Mutating a minibinder against an ArsR domain protein

The target is a bacterial regulatory protein, an ArsR domain protein from a mine drainage metagenome.

Target sequence: MLIVVDMMAGAKVELGLVPRLERLTGEDASCCVPEYRALSREVTHAQGFSRALTRARALSDRSRMTAVILLRRRPELCACEIQAVLGVSHATVSHHMRILSKAGIVQGRRKGKWMYYRLASAAGVDIP

Starting binder sequence: SMSDDELQDLLEEAVQIIYNLEDMYEENGNNDEEIKEILIMLIMMAEAIQEELERRREERRGS

This is the structural model for those sequences.
Amino acid sequence: MLIVVDMMAGAKVELGLVPRLERLTGEDASCCVPEYRALSREVTHAQGFSRALTRARALSDRSRMTAVILLRRRPELCACEIQAVLGVSHATVSHHMRILSKAGIVQGRRKGKWMYYRLASAAGVDIP
Amino acid sequence: SMSDDELQDLLEEAVQIIYNLEDMYEENGNNDEEIKEILIMLIMMAEAIQEELERRREERRGS
Repeated sequence: MLIVVDMMAGAKVELGLVPRLERLTGEDASCCVPEYRALSREVTHAQGFSRALTRARALSDRSRMTAVILLRRRPELCACEIQAVLGVSHATVSHHMRILSKAGIVQGRRKGKWMYYRLASAAGVDIP
Repeated sequence: SMSDDELQDLLEEAVQIIYNLEDMYEENGNNDEEIKEILIMLIMMAEAIQEELERRREERRGS
């Protein structure tokens, strides 16, 4: 928090985006960026950006991120198990899981009387 | 296509989401591969929005 990026907290668009990308990848981002920039430009022109932003919004909540982390450790969980970990009402779990499902992050299915959730296949999002 | 104002609004929202996800990533010891992948994509998209807004400014200057 005491880093150079405090100007980003107060400034709307003065981002060190390339340095952030380099820190995350551990490499000089310039070698791989042209491919992603071409794709990203198409997204911003065709409103395809909204899908990626919807996924980011869905994960920008600590309860929803906790649910996703749980599902990485257990391939499938019932709503009751998620509710127990989050310490919230059943309606709140349903609300969160609906947001994650609409964003394509989780899939729900009924097994008998219970709703179960799993992570959506990465293939279902990025299949060539 | 999206207007300049719409793009600026999306950029501002993306920046706030980037900050929030970076906090979560740090809390997990910079170790959560899924958060990392989302951050990479979102940062690249934010960069693309900045480039498009700059391109539109240059067009308005008659370049």

All structures and outcomes here are computed, and none has been checked by experiment.

Step 1. M2T+Y19E+E51M leaves predicted affinity essentially unchanged. All three binder positions lie at the margins of the interface. Thr2 grazes target Thr44 as the methionine did, Glu19 keeps only a faint contact with target Arg20, and Met51 brushes target Tyr36 where the glutamate had no steady partner. Little is gained or lost, and the starting design remains the parent sequence.

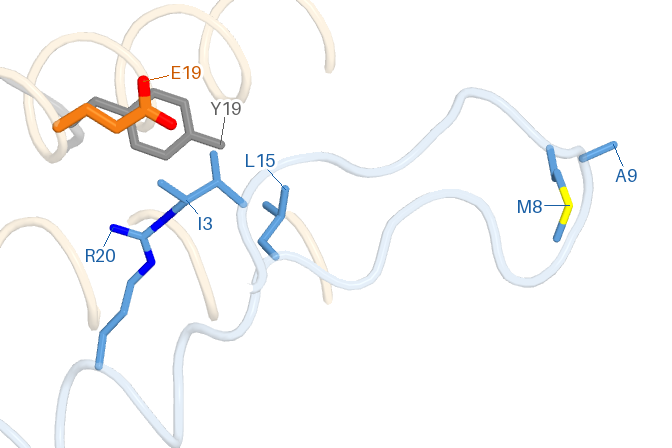
Y19E near target Leu15 and Arg20, with the old side chain in gray, the new one in orange and target residues in blue. These views use one predicted model apiece and draw its polar contacts as dashes; the text counts only contacts that most of the models share.

Step 2. For N28Y+E34R+A46I, the predicted effect is neutral. Binder Tyr28 gains a hydrogen bond to target Thr66, but reversing the charge at position 34 removes a salt bridge to target Arg72, leaving nonpolar contact with that residue and Val68. Binder Ile46 finds no steady partner, and the binder shifts on the target. Gains and losses may cancel, and the mutations are dropped.

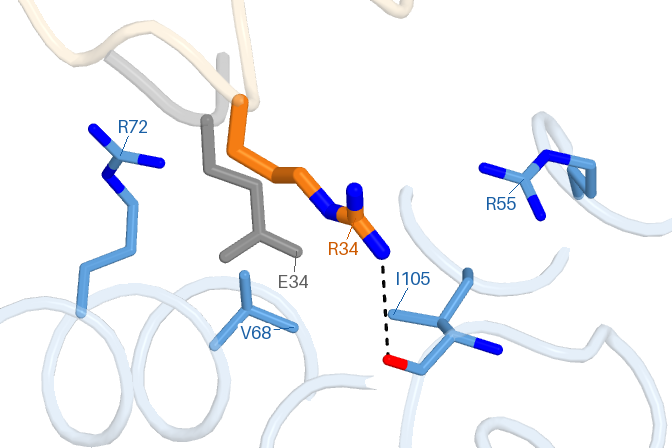
E34R with target Arg55, Val68 and Arg72.

Step 3. Predicted affinity increases with I38V+I43L, two conservative mutations in the binder's second helix. Val38 stays against target Ala56 but gives up Leu59, while Leu43 keeps target Leu17 and Arg20 but gives up Leu21. These losses do not explain the improvement. The altered shapes may let the helix settle differently, since binder Glu34 now reaches target Leu59 and forms a salt bridge with Arg55. This variant becomes the parent sequence.

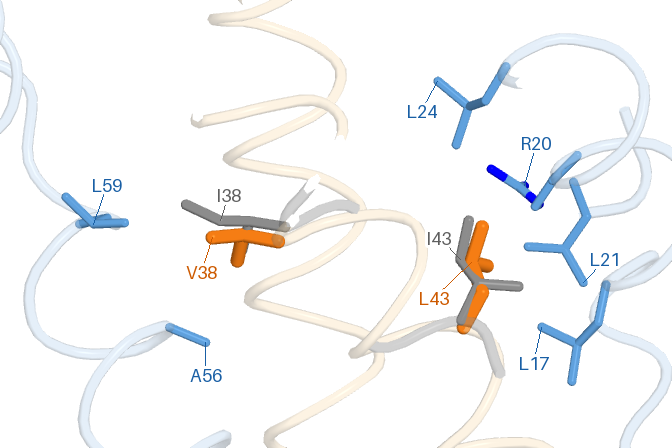
I38V+I43L among target Leu17, Arg20, Leu21, Ala56 and Leu59.

Step 4. I35V+R57W makes no appreciable difference to predicted affinity. Binder Val35 rests on target Met65 just as the isoleucine did, suggesting that the extra carbon matters little. Binder Trp57 lies against target Gly10, replacing the arginine's glancing contact with Ala11. Neither mutation is kept.

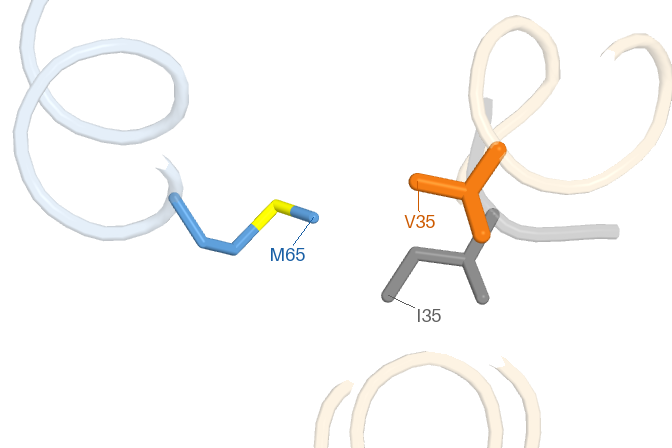
I35V beside target Met65.

Step 5. The predicted effect of L10A is positive. In the binder's first helix, Leu10 lay against target Phe49, whereas the alanine only skims Leu53. Binder Met2 now reaches target Phe49 instead. Trimming the leucine may let the start of the binder chain rearrange around this aromatic ring, although the contacts do not establish the cause. Ala10 joins the parent sequence.

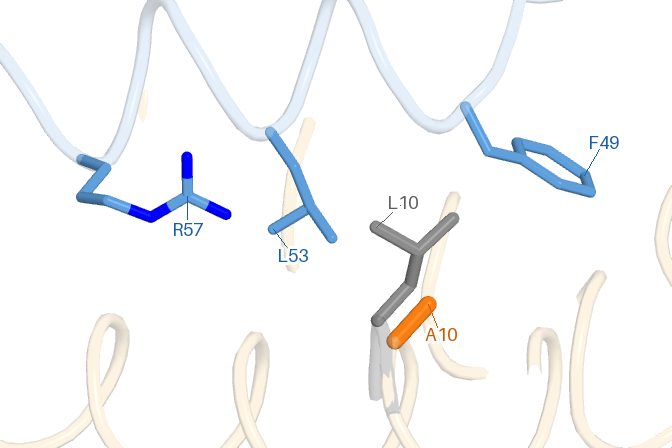
L10A with target Phe49, Leu53 and Arg57.

Step 6. With D32S+E47I, predicted affinity increases greatly. Binder Glu47 touched target Met1, Ile3 and Leu17 and formed a salt bridge with Arg37. Its replacement, isoleucine, nestles among target Leu17, Val18, Leu21 and Tyr36, a hydrophobic patch that should suit it better than a carboxylate, which is costly to strip of water. In the binder's connecting loop, Ser32 gives up the aspartate's salt bridge to target Arg72. The binder also shifts, bringing its Ala10 against target Phe49. Burial of Ile47 is a plausible cause, but the two mutations are not separated, and both are carried forward.

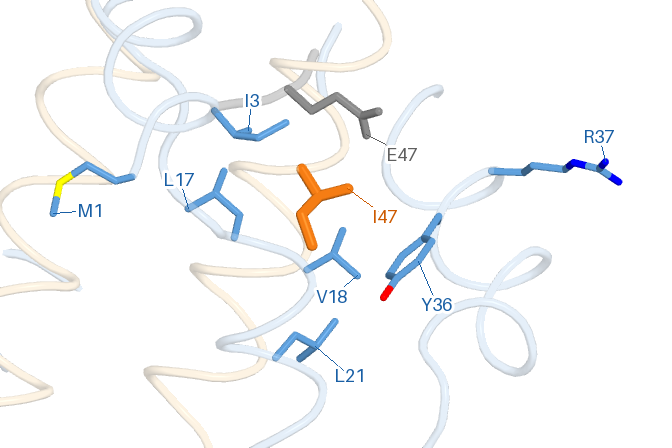
E47I with target Leu17, Val18, Leu21, Tyr36 and Arg37.

Step 7. A10Y+E13D has a negligible predicted effect. Binder Tyr10 spreads over target Phe49, Ser50 and Leu53, where the alanine met only Phe49. The shorter Asp13 keeps the salt bridge to target Arg57 but loses Leu53. Position 10 can therefore accommodate a large ring, at least alongside Asp13, so the benefit of L10A is unlikely to be a simple matter of size. The parent sequence stands.

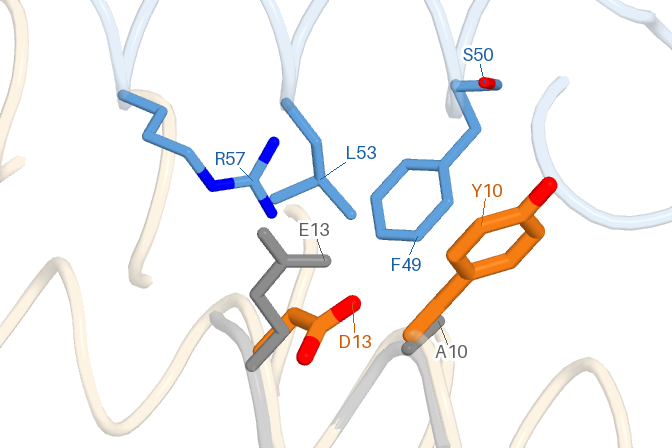
A10Y+E13D facing target Phe49, Ser50, Leu53 and Arg57.

Step 8. L39F+E52I causes a large decrease in predicted affinity. Binder Phe39 meets target Leu24, as the leucine did, and Ile52 gains contact with target Val43 where the glutamate only brushed Ser40. These contacts do not account for the drop. The rigid ring might fit poorly, and binder Asn20 loses its hydrogen bond to the backbone of target Ser60, but neither mutation can be blamed alone. Both are discarded.

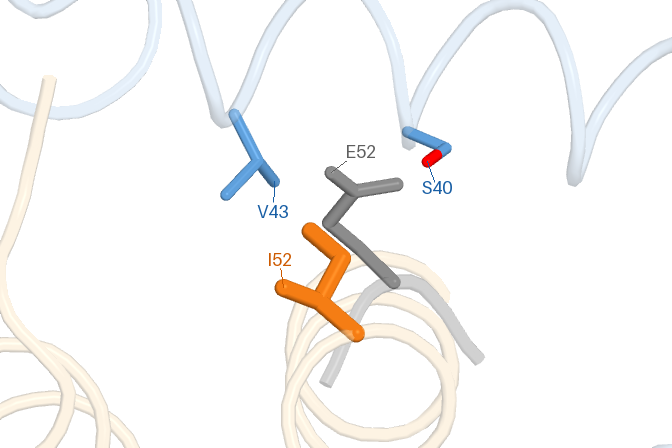
E52I near target Ser40 and Val43.

Step 9. For E27I, the predicted effect is negative. Glu27, in the binder's first helix, forms a salt bridge with target Arg62, which the isoleucine hardly reaches. Binder Val15 also loses contact with target Leu15. Unlike position 47, this site offers a hydrophobic side chain no patch to settle into, so the lost charge pair probably goes uncompensated. Glu27 stays.

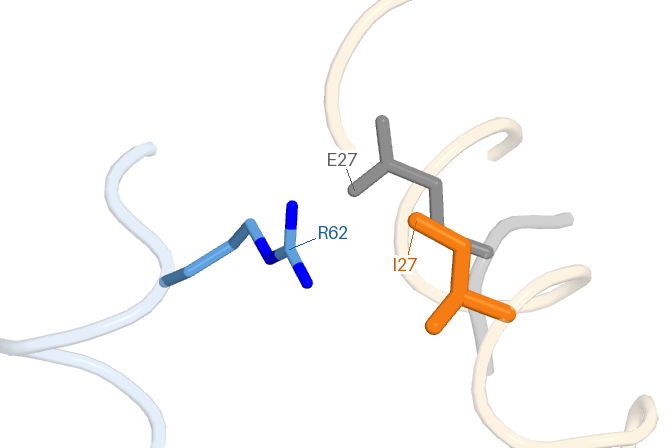
E27I beside target Arg62.

Step 10. Predicted affinity increases on introducing I40K+M44L+I49A. Binder Lys40 gives up the isoleucine's contacts with target Leu21 and Leu24, but keeps Thr25 and forms a salt bridge with Glu35. Binder Leu44 retains the methionine's partners, target Leu21, Glu35 and Tyr36, and adds Cys32 and Leu39. Binder Ala49 still touches target Phe49 but releases Val43, which binder Met45 takes up. The new charge pair and broader packing may both contribute, and all three mutations enter the parent sequence.

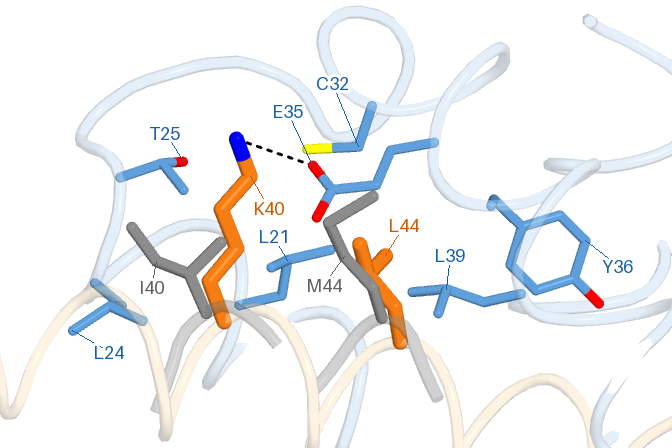
I40K+M44L with target Leu21, Thr25, Cys32, Glu35, Tyr36 and Leu39.

Step 11. L7R+M41R+M45L leaves predicted affinity about where it was. Binder Arg7 stays on target Phe49 and adds hydrogen bonds to the backbone of Val43 and Thr44. Binder Arg41 trades target Leu39 for Pro128 and a salt bridge with Glu35. Binder Leu45 keeps target Val43, Phe49 and Ala52 but also loses Leu39. The salt bridge from binder Glu34 to target Arg72 disappears, so the new polar bonds may merely offset the losses. The set is not retained.

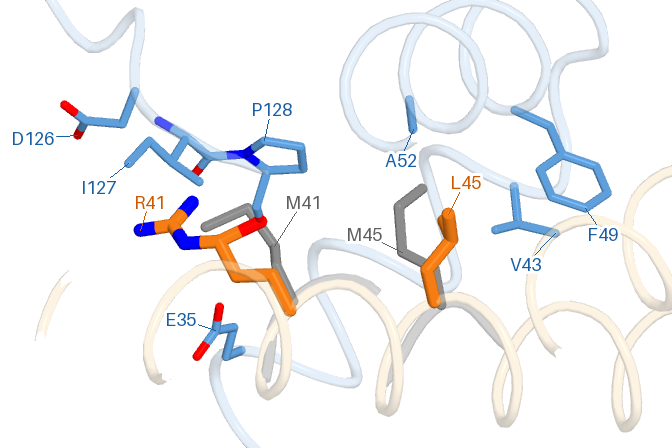
M41R+M45L with target Glu35, Val43, Phe49, Ala52 and Pro128.

Step 12. I17M decreases predicted affinity. Ile17, in the binder's first helix, sits against target Ala56 and Arg57, and the methionine extends this to Leu53 and Ser60. However, binder Leu7 loses target Phe49, and binder Met24 loses target Ser60. The longer, more flexible side chain may disturb the seating of the helix, and it is rejected.

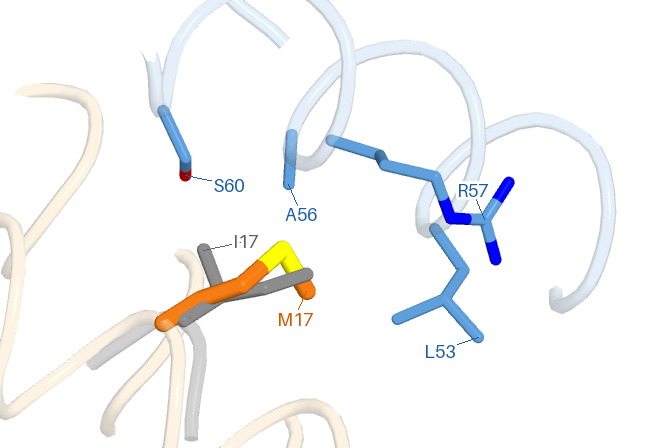
I17M with target Leu53, Ala56, Arg57 and Ser60.

Step 13. The predicted effect of I17D is negative. Binder Asp17 forms a salt bridge with target Arg57 and a hydrogen bond to Ser60, but leaves Ala56. Binder Asn20 loses its own hydrogen bond to target Ser60, and binder Leu7 and Ala10 both come away from target Phe49. Together with the methionine result, this suggests that the site prefers the compact, branched hydrophobic shape of Ile17, which is kept.

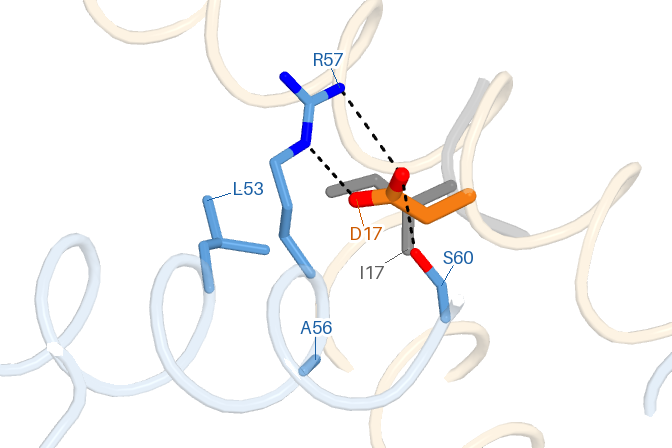
I17D with target Leu53, Ala56, Arg57 and Ser60.

Step 14. Predicted affinity decreases sharply with I35M+E51P+E52R. Binder Met35 preserves the contact with target Met65. Binder Glu51, without a partner in step 1, now lies against target Met7 and Met8 and hydrogen-bonds to Tyr36 and the Met8 backbone. Proline keeps only a trace of contact with target Tyr36 and, lacking a backbone NH, may also distort the second helix. Binder Arg52 loses the glutamate's contact with target Thr44. The proline is the likeliest culprit, though it is not tested alone, and the parent sequence is unchanged.

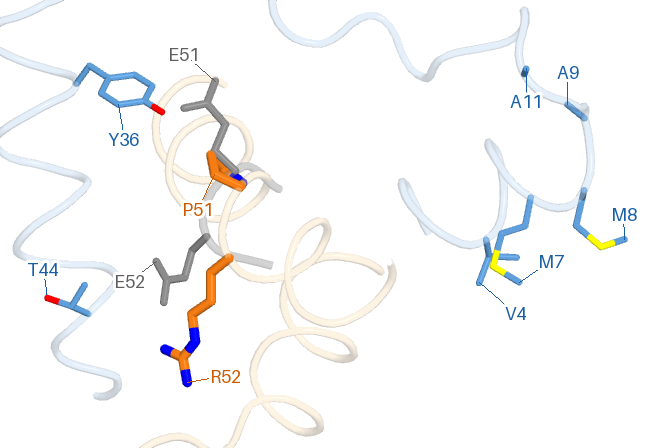
E51P+E52R with target Met7, Met8, Tyr36 and Thr44.

Step 15. M24N+M41V has a negative predicted effect. Binder Met24 spans target Ser60, Asp61, Arg62 and Met65, whereas the shorter, polar asparagine reaches only Met65. One helical turn away, binder Asn20 loses its hydrogen bonds to target Ser60. Binder Val41 keeps the methionine's contact with target Leu39, so position 24 is the more probable source of the decline. Both methionines remain.

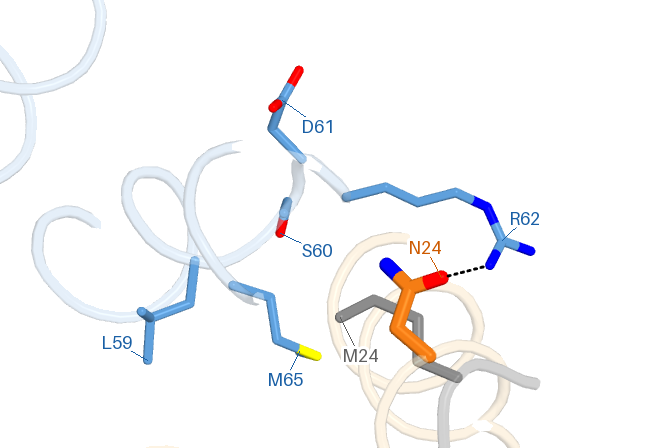
M24N with target Ser60, Asp61, Arg62 and Met65.

Step 16. With I18G+I47S, predicted affinity decreases. Binder position 18 has no steady target contact before or after, though glycine tends to destabilize a helix. Binder Ile47 lies among target Met8, Leu17, Val18 and Tyr36, while the small, polar serine only grazes Leu17. The salt bridges from binder Glu37 to target Arg72 and from binder Lys40 to target Glu35 also disappear. The result fits a need for hydrophobic bulk at position 47, but the glycine may share responsibility. Neither mutation is adopted.

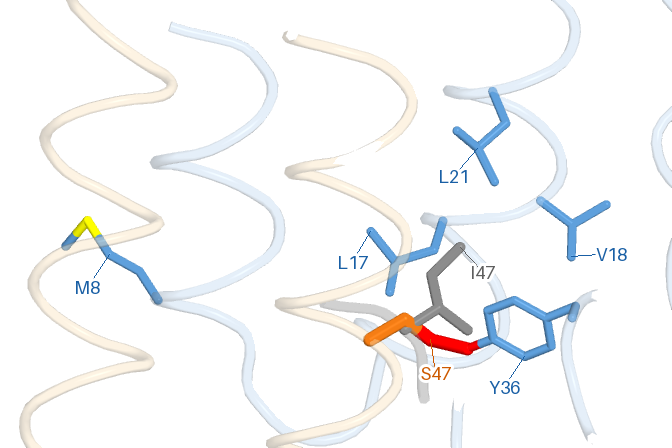
I47S with target Met8, Leu17, Val18, Leu21 and Tyr36.

The best design comes from step 10 and carries L10A+D32S+I38V+I40K+L43+M44L+E47I+I49A, where L43 denotes the leucine introduced by I43L. Its predicted affinity is far above that of the starting design, and its interface is modelled with confidence.

Final binder sequence: SMSDDELQDALEEAVQIIYNLEDMYEENGNNSEEIKEVLKMLLLMAIAAQEELERRREERRGS

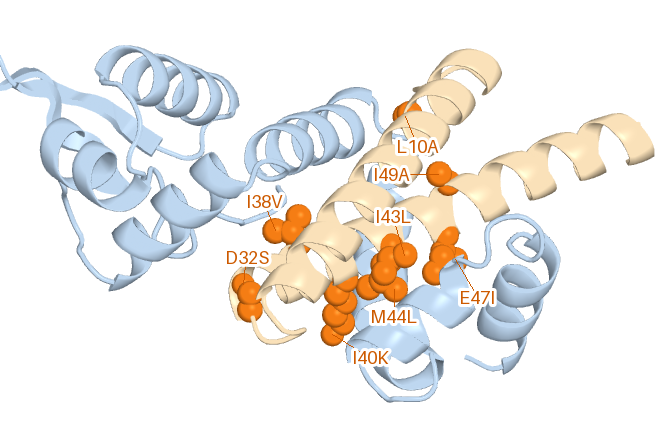
The whole final complex, with the target in pale blue, the binder in pale orange and side chains that differ from the start as orange spheres.

Against this target, the predictions favor a largely hydrophobic face on the binder's second helix. Leu43, Leu44 and Ile47 cover the target patch around Leu17, Val18, Leu21 and Tyr36. Met45 meets target Val43, Phe49 and Ala52, with the small binder residues Ala10 and Ala49 also bordering Phe49. On the first helix, the predictions favor a branched isoleucine at position 17 against target Ala56 and Arg57, a long nonpolar side chain at 24, and Asn20 hydrogen-bonded to target Ser60.

Around this core, the favored design uses complementary charges. Binder Glu13, Glu22 and Glu27 pair with target Arg57, Arg20 and Arg62, respectively. Binder Glu34 and Glu37 face target Arg72, binder Lys40 pairs with target Glu35, and binder Glu51 hydrogen-bonds to target Met8 and Tyr36.

The predictions argue against methionine or aspartate at binder position 17 and against replacing Glu27 with isoleucine. With less certainty, because these mutations come in groups, they disfavor polar residues at 24 and 47, phenylalanine at 39, isoleucine or arginine at 52, and glycine or proline within the helices. An added contact appears worthwhile only when it leaves the rest of the interface well seated.